# Nanobody substitutions at a cupin interface

The target is a cupin from Azospirillum.

Target sequence: MSDARFGSLLEGLPAHPQPDEILTTLAALPGTRIERIVSTGQSSPDGFWYDQAWDEFVLLVAGAATLQVEGEGDRMLTPGDWALLPARTRHRVAATTASEPTVWLAVHVGEPAGEPG

Starting nanobody, numbered sequentially along the chain: QVQLQESGGGLVQPGSSLRLSCAASDFTFSSEMMHWVRQAPGKGPEWVSSINPDGSFTNYATSVKGRFSISRDNPSKTLYLQMNSLRPEDSAVYYCALKRSSGFSFLGFSKEYRGQGTQVTVSS

Predicted structure:
Amino acid sequence: MSDARFGSLLEGLPAHPQPDEILTTLAALPGTRIERIVSTGQSSPDGFWYDQAWDEFVLLVAGAATLQVEGEGDRMLTPGDWALLPARTRHRVAATTASEPTVWLAVHVGEPAGEPG
Amino acid sequence: QVQLQESGGGLVQPGSSLRLSCAASDFTFSSEMMHWVRQAPGKGPEWVSSINPDGSFTNYATSVKGRFSISRDNPSKTLYLQMNSLRPEDSAVYYCALKRSSGFSFLGFSKEYRGQGTQVTVSS
Repeated sequence: MSDARFGSLLEGLPAHPQPDEILTTLAALPGTRIERIVSTGQSSPDGFWYDQAWDEFVLLVAGAATLQVEGEGDRMLTPGDWALLPARTRHRVAATTASEPTVWLAVHVGEPAGEPG
Repeated sequence: QVQLQESGGGLVQPGSSLRLSCAASDFTFSSEMMHWVRQAPGKGPEWVSSINPDGSFTNYATSVKGRFSISRDNPSKTLYLQMNSLRPEDSAVYYCALKRSSGFSFLGFSKEYRGQGTQVTVSS
């Protein structure tokens, strides 16, 4: 039996704004984690910046967002836009649209090992 | 599984200081951003402060900047929050947390990755 898995980033989206972002791990491979992130208007708290030790690639599939990267200013993202965020690149999401779900594909490379079982 | 245990809360008067501690185990503490989040009765969770894995970069919510100081000791796997000039509006249960997802909003952090909390009450 094949271990192949299939899905759509655009299925199962909420019909209404949610209290939290919806996070789904699509693949957990050695050294690489791939997830779908669904925002319904959420953004980073004022003053908060990520400063993570691993590389991240993000692709906006639906919706709209404003990404802030330290030293790069604001970047408005629409479907098809992507960003590569190397390790220790400080970033935050200043806004996601409230008018529809914002759907991201995120690829994390080099995350710390998982917790003991 | 991740284990986090907060301590150091208490009942104090306005203007007092407290130091919160969070003992961590069962994950690679030194490789994670760590966070303090607080929740007052009848309110949603509020992000307070974060610190990067090696301690070289710290963030603070506007409401606590200049009064609170986050730190970590990676050899002892301990996260700290020094809270000075406490105000009644700082009263809340304080949680240490880690956030494994790269979700862009802190409003959605998972309860699975926080401790039981420690109560801070600034007197009335």

Every structure here is modelled, and every statement about binding is a prediction drawn from the modelled interface rather than a measurement.

## Phe104→Val

In the binder's CDR3, Phe104 rests against target Ile37, Val93 and Trp104, while its backbone hydrogen-bonds to Glu21 and Ser44. What does a smaller valine do here?

Predicted binding is improved, and this variant becomes the running best. Val104 keeps the target Glu21 bond and Val93 contact but otherwise lies against Gln42 and Ser43, and the backbone of binder Ser102 gains a bond to target Tyr50. A compact side chain may let the loop settle more comfortably.

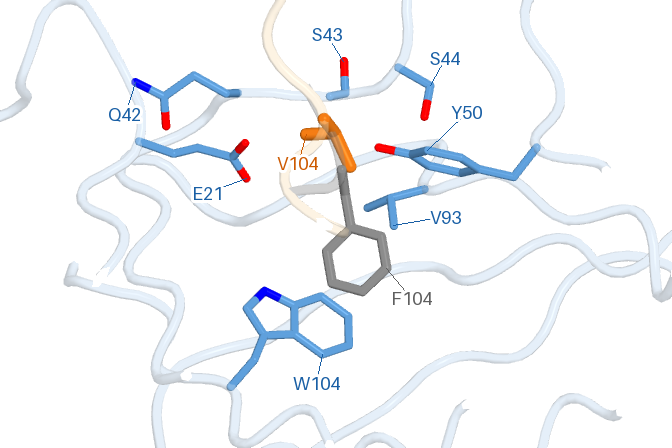
Phe104→Val, with the old side chain in gray, the new one in orange and target residues, including Gln42, Ser43 and Val93, in blue. Dashes in these pictures mark polar contacts in a single prediction; the text follows the consensus of the predictions, so the two can differ.

## Ser50→Phe

Binder Ser50, in CDR2, touches target Phe48. How does an aromatic ring fare in its place?

It greatly impairs predicted binding. Phe50 reaches target Phe48 and Trp49, but binder Asn59 switches its hydrogen bond from the target's Trp49 backbone to Gly47, and binder Thr28 and Ser56 lose theirs. The ring probably crowds a closely fitted patch.

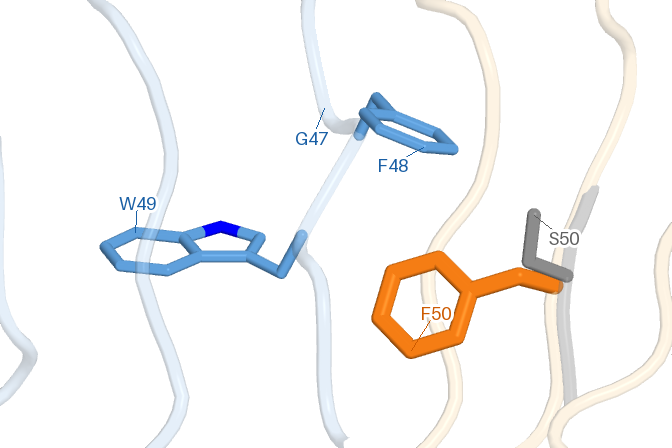
Ser50→Phe beside target Gly47, Phe48 and Trp49.

## Val104→Tyr + Gly108→Asn + Lys111→Arg

In CDR3, Val104 meets target Glu21, Gln42, Ser43 and Val93, the Gly108 backbone bonds to target Asp20, and Lys111 touches target Leu23. What if all three grow?

Predicted binding is reduced. Tyr104 takes up the former phenylalanine's contacts and bonds to target Glu56, Asn108 reaches target Asp20, Glu21 and Leu23, and Arg111 finds no lasting partner. Binder Ser101 and Ser102 lose hydrogen bonds, suggesting a disturbed loop, though no single substitution can be blamed.

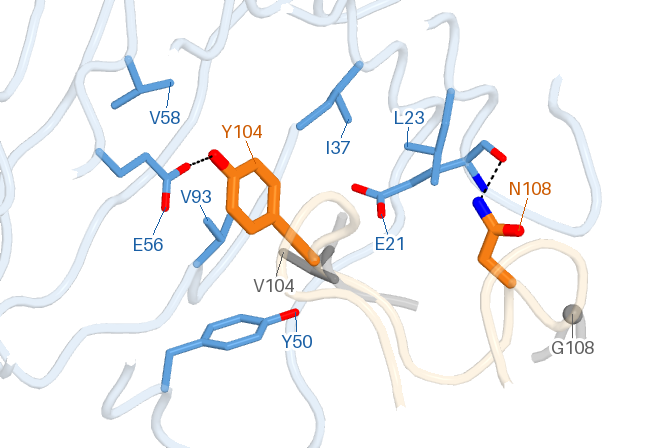
Val104→Tyr + Gly108→Asn with target Glu21, Leu23, Ile37 and Glu56.

## Met33→Trp + Asn59→Gln + Ser105→Asn

Met33 in CDR1 lies against target Tyr50 and Asp51, Asn59 in CDR2 bonds to the target's Trp49 backbone, and Ser105 in CDR3 contacts target Glu21 and Gln42. How do larger replacements compare?

Predicted binding is sharply reduced. Gln59 preserves the bond, but Trp33 gives up target Tyr50 while bonding to the Asp51 backbone, and Asn105 retains only its packing against target Glu21. Added bulk may fit poorly at one or more of these sites.

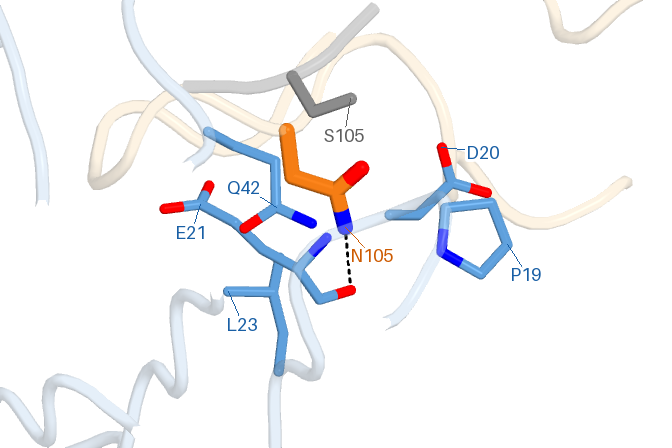
Ser105→Asn near target Asp20, Glu21 and Gln42.

## Lys99→Arg

Lys99 in CDR3 only grazes target Tyr50. Does a different positive side chain matter?

Predicted binding is essentially unchanged, so the running best keeps lysine. Arg99 brushes target Leu23 instead, and neither residue appears to contribute much directly.

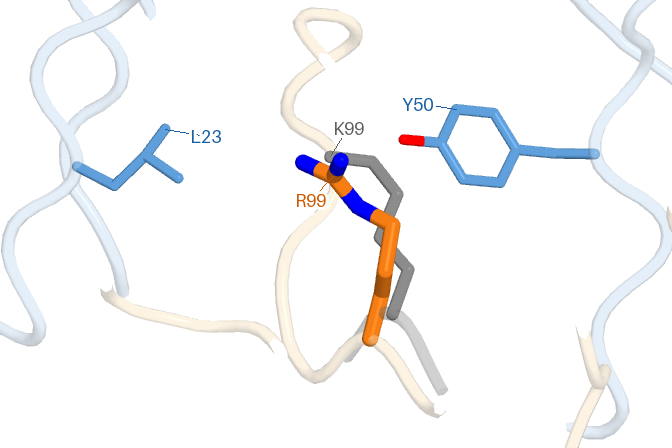
Lys99→Arg with target Leu23 and Tyr50.

## Arg100→Val

Arg100 in CDR3 forms a salt bridge with target Glu115, lies along Pro116 and bonds to the Pro112 backbone, while its own backbone bonds to target Arg33. What follows from a change to valine?

The substitution is predicted to impair binding severely. Val100 holds no stable contact, and binder Ser101, Ser102 and Val104 lose hydrogen bonds. A long side chain here may help position the rest of the loop.

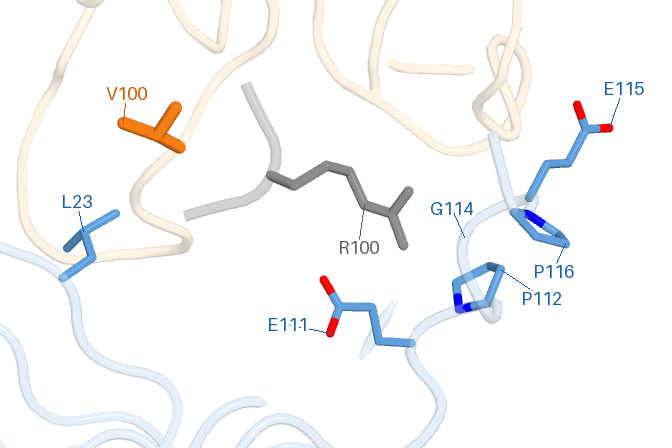
Arg100→Val with target Pro112, Glu115 and Pro116.

## Thr28→Ile + Asn59→Arg

Thr28 in CDR1 and Asn59 in CDR2 hydrogen-bond to the target backbone at Ala113 and Trp49, respectively. What happens with isoleucine and arginine?

Predicted binding is greatly reduced. The variant cannot be placed reliably on the target, so its contacts offer no explanation. Isoleucine lacks threonine's hydroxyl and arginine is much longer than asparagine, and either difference could matter.

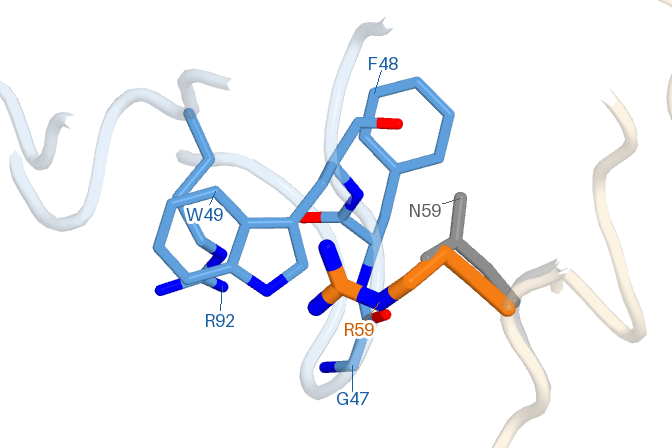
Asn59→Arg, with the variant laid onto the earlier design's pose, near target Phe48, Trp49 and Arg92.

## Val104→Leu

Binder Val104 sits among target Glu21, Gln42, Ser43 and Val93. What is the effect of leucine, one carbon larger?

Leucine reduces predicted binding. It contacts target Ile37, Val58, Val93 and Trp104, losing the backbone bond to Glu21. As with phenylalanine, reaching toward this hydrophobic cluster seems less useful than valine's fit against the target's loops.

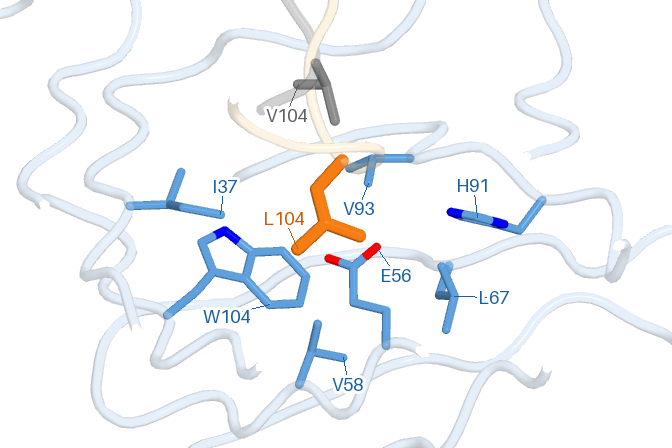
Val104→Leu, with the old binder laid onto the new pose, among target Ile37, Val58, Val93 and Trp104.

## Met33→Arg + Asp54→Glu

Binder Met33 touches target Tyr50 and Asp51, and Asp54 in CDR2 pairs with target Arg88. How does the design respond to a new positive charge and a longer acid?

Predicted binding is reduced. Glu54 keeps the salt bridge, but the binder's new Arg33 lies against target Phe48 and Tyr50 without pairing with Asp51. The binder shifts and its His35 leaves target Phe48, a rearrangement that may account for the decline.

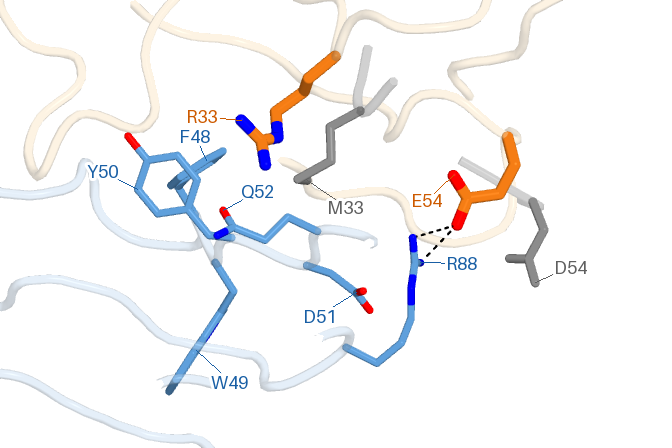
Met33→Arg + Asp54→Glu with target Phe48, Tyr50, Asp51 and Arg88.

## Ser31→Gly + Glu32→Gln

Ser31 and Glu32 in CDR1 both touch target Pro112. What comes of trimming one and neutralizing the other?

The pair improves predicted binding and is carried into the running best. Gln32 rests against target Trp54 and hydrogen-bonds to Glu111, while Gly31 skims target Ala53, Trp54 and Pro112. Removing a negative charge near target Glu111 plausibly helps, although the glycine's share cannot be separated.

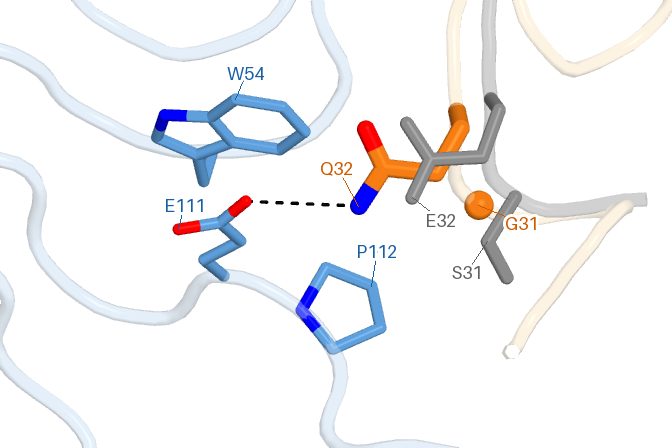
Ser31→Gly + Glu32→Gln beside target Trp54, Glu111 and Pro112.

## Phe57→Ser

Phe57 in CDR2 lies across target Trp49, Asp51 and Arg90. What does a small polar residue do there?

Predicted binding is much reduced. Ser57 hydrogen-bonds to target Arg90, but that apparently cannot replace the broad surface covered by the ring.

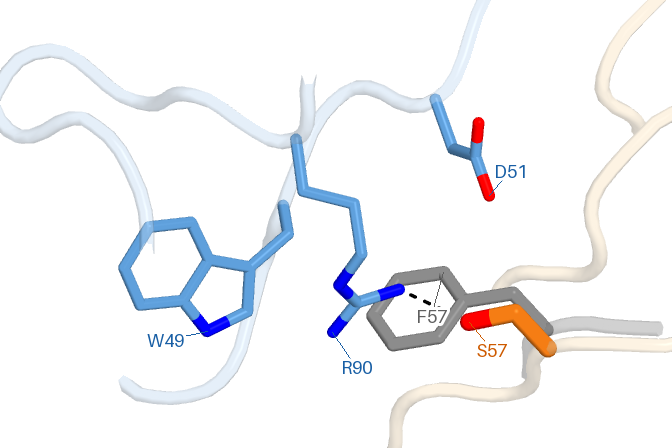
Phe57→Ser with target Trp49, Asp51 and Arg90.

## Gln32→Trp + Arg100→Tyr + Glu112→Val

Binder Gln32 contacts target Trp54 and Glu111. Binder Arg100 now pairs with target Glu111 but sits near the like charge of Arg33, and Glu112 in CDR3 has no regular partner. How do two aromatics and a valine fare?

Together they are predicted to improve binding, giving a new running best. Trp32 lies against target Trp54 and Pro112, while Tyr100 bonds to target Arg33 and nestles against it and Pro116. Val112 makes no lasting contact. Aromatic packing and relief of charge repulsion are likely contributors, but their separate effects are unknown.

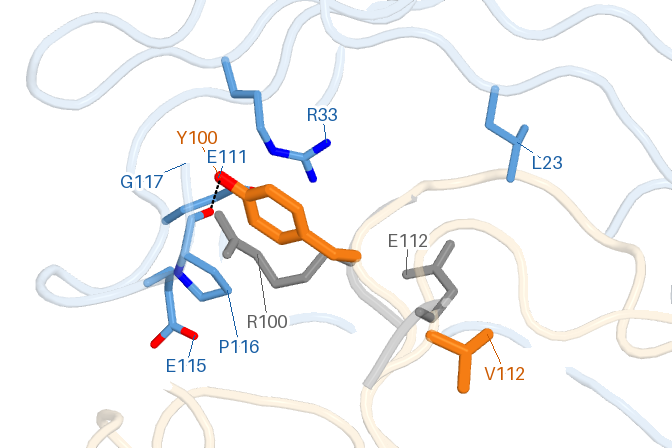
Arg100→Tyr + Glu112→Val with target Arg33, Glu111 and Pro116.

## Leu107→Ile

Leu107 in CDR3 makes only glancing contact with target Pro19 and Asp20. Does moving its branch point make a difference?

Predicted binding stays about the same, and leucine is retained. Ile107 touches the same residues just as lightly, which suggests a peripheral position.

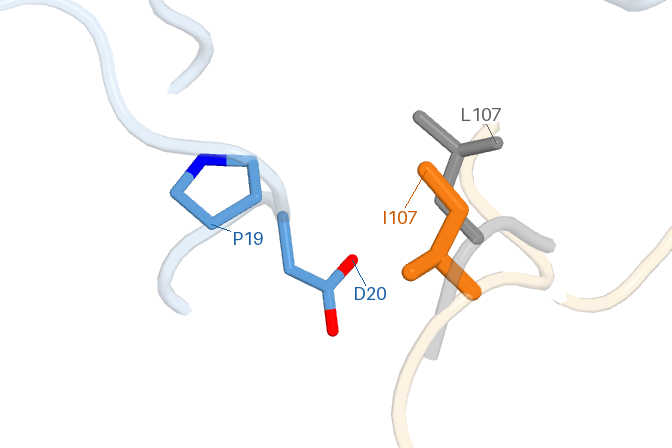
Leu107→Ile near target Pro19 and Asp20.

## Ser102→Ile + Phe106→Ser + Lys111→His

In CDR3, Ser102 hydrogen-bonds to target Glu35, Tyr50 and Glu56, Phe106 covers target Pro45 and Phe48, and Lys111 contacts target Leu23 and Thr25. What results from replacing all three?

This variant has reduced predicted binding. Ile102 touches target Tyr50 without those bonds, Ser106 has no consistent contact, and His111 scarcely reaches target Leu23. Both polar and aromatic contacts disappear, and either loss could be responsible.

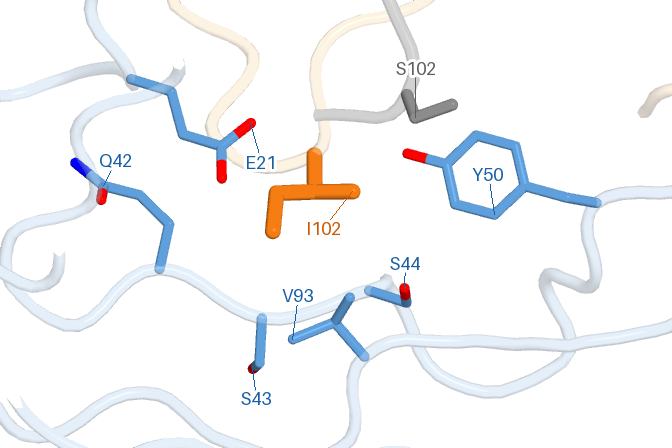
Ser102→Ile, with the old binder laid onto the new pose, near target Glu21, Ser44 and Tyr50.

## Phe57→Ile + Lys99→Leu + Tyr100→Met

Binder Phe57 covers target Trp49, Asp51 and Arg90, binder Lys99 grazes target Leu23 and Tyr50, and binder Tyr100 engages target Arg33 and Pro116. How do nonaromatic hydrophobic residues compare?

They impair predicted binding by a wide margin. Ile57 touches only target Arg90, Leu99 remains marginal, and Met100 keeps just the backbone bond to target Arg33. The lost ring at binder position 57 probably contributes, given the result for Phe57→Ser alone.

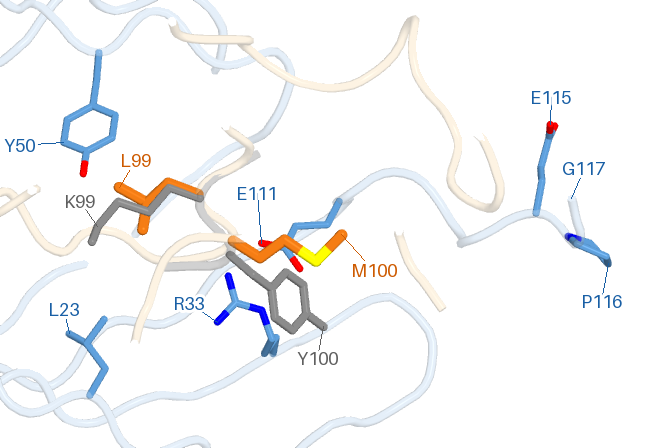
Lys99→Leu + Tyr100→Met with target Arg33, Tyr50 and Pro116.

## Ser101→Val + Gly108→Ser

In CDR3, Ser101 hydrogen-bonds to target Glu35, and Gly108 lightly touches target Asp20. What if the first loses a hydroxyl and the second gains one?

Predicted binding is reduced. Val101 exchanges the bond for contact with target Leu23, and the Ser108 backbone bonds to target Asp20. Binder Ser102 rearranges its contacts and Tyr100 loses its side-chain hold on target Arg33, so the cost may be spread along the loop.

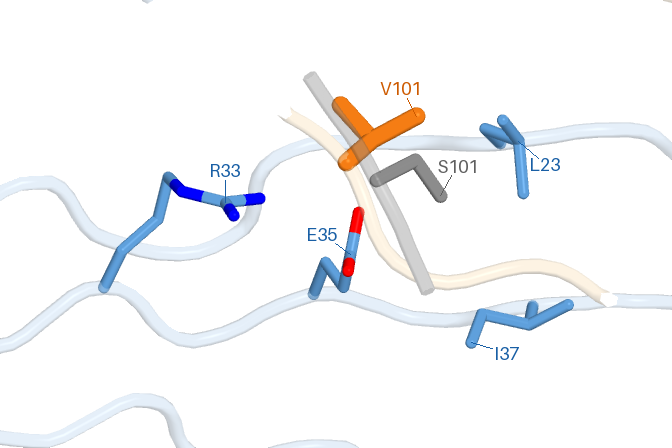
Ser101→Val among target Leu23, Arg33, Glu35 and Ile37.

## Phe57→Ser + Tyr100→Arg + Val104→Leu

Binder Phe57 meets target Trp49, Asp51 and Arg90, binder Tyr100 meets target Arg33 and Pro116, and binder Val104 contacts target Glu21, Gln42 to Ser44, and Val93. How do serine, arginine and leucine behave together?

The combination is predicted to impair binding. Ser57 offers only a bond to target Arg90, and Leu104 leaves the target's Gln42 loop for Trp104. Arg100 forms salt bridges with target Glu111 and Glu115 but again approaches the positive Arg33. Lost packing and repulsion may outweigh the new bridges.

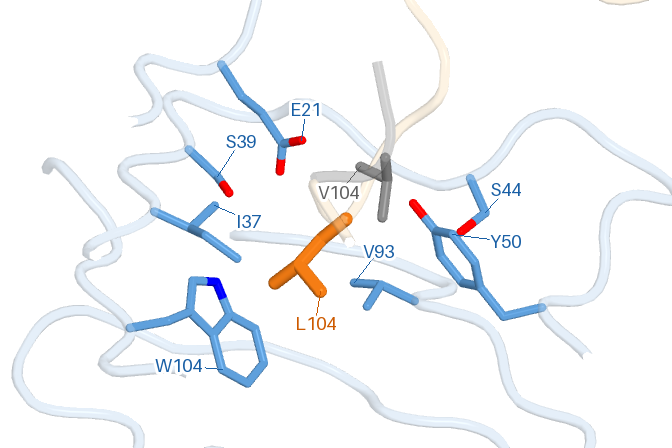
Val104→Leu with target Glu21, Val93 and Trp104.

## Trp32→Val + Ser105→Tyr

Binder Trp32 lies against target Trp54 and Pro112, while binder Ser105 bonds to target Asp20 and Glu21 and touches Gln42. What happens when one shrinks and the other grows?

A large reduction in predicted binding follows. Val32 just brushes target Pro112, Tyr105 loses the bond to target Asp20, and binder Phe106 parts from target Pro45. The pair seems to loosen two separate patches.

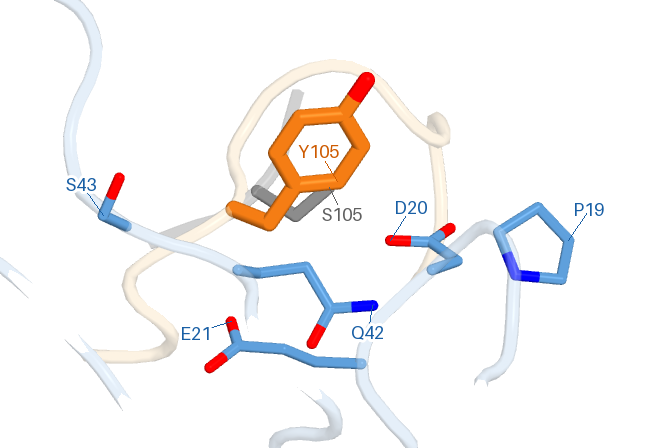
Ser105→Tyr beside target Asp20, Glu21 and Gln42.

## The overall best and what the predictions favor

The overall best carries Ser31→Gly + Glu32→Trp + Arg100→Tyr + Phe104→Val + Glu112→Val. Its predicted binding is greatly improved over the start, and its interface is modelled with confidence.

Its sequence: QVQLQESGGGLVQPGSSLRLSCAASDFTFSGWMMHWVRQAPGKGPEWVSSINPDGSFTNYATSVKGRFSISRDNPSKTLYLQMNSLRPEDSAVYYCALKYSSGVSFLGFSKVYRGQGTQVTVSS

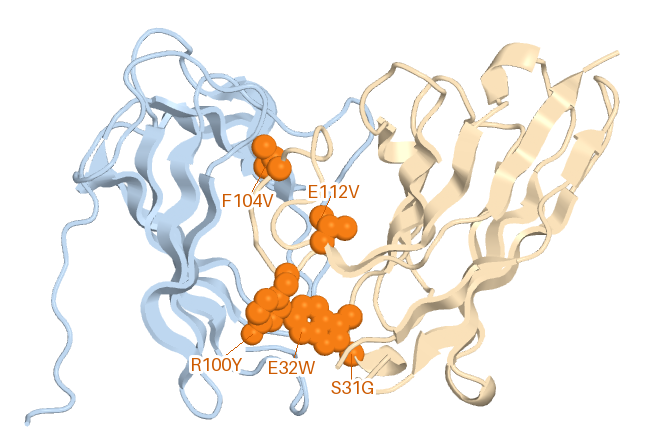
The whole final complex, with the target in pale blue, the binder in pale orange and side chains that differ from the start as orange spheres.

Against the target loop from Pro45 to Asp51, the predictions favor broad packing by binder Phe57, alongside Met33, His35, Trp47 and Phe106, with a small residue at binder position 50. Binder Asn52 and Asn59 add hydrogen bonds to this loop, and binder Asp54 pairs with target Arg88.

In CDR3, they favor compact valine at 104 and serines at 101, 102 and 105, whose hydroxyls bond to target Glu35, Glu56 and Asp20, respectively. Toward the target's C-terminal tail, they favor binder Trp32 against target Trp54 and Pro112, and binder Tyr100 against target Arg33 and Pro116. The support for these serines and for Trp32 and Tyr100 comes from combined substitutions.

The clearest things to avoid in the binder are a bulky ring at 50, loss of the ring at 57, a short hydrophobic side chain at 100, and hydrophobic residues larger than valine at 104.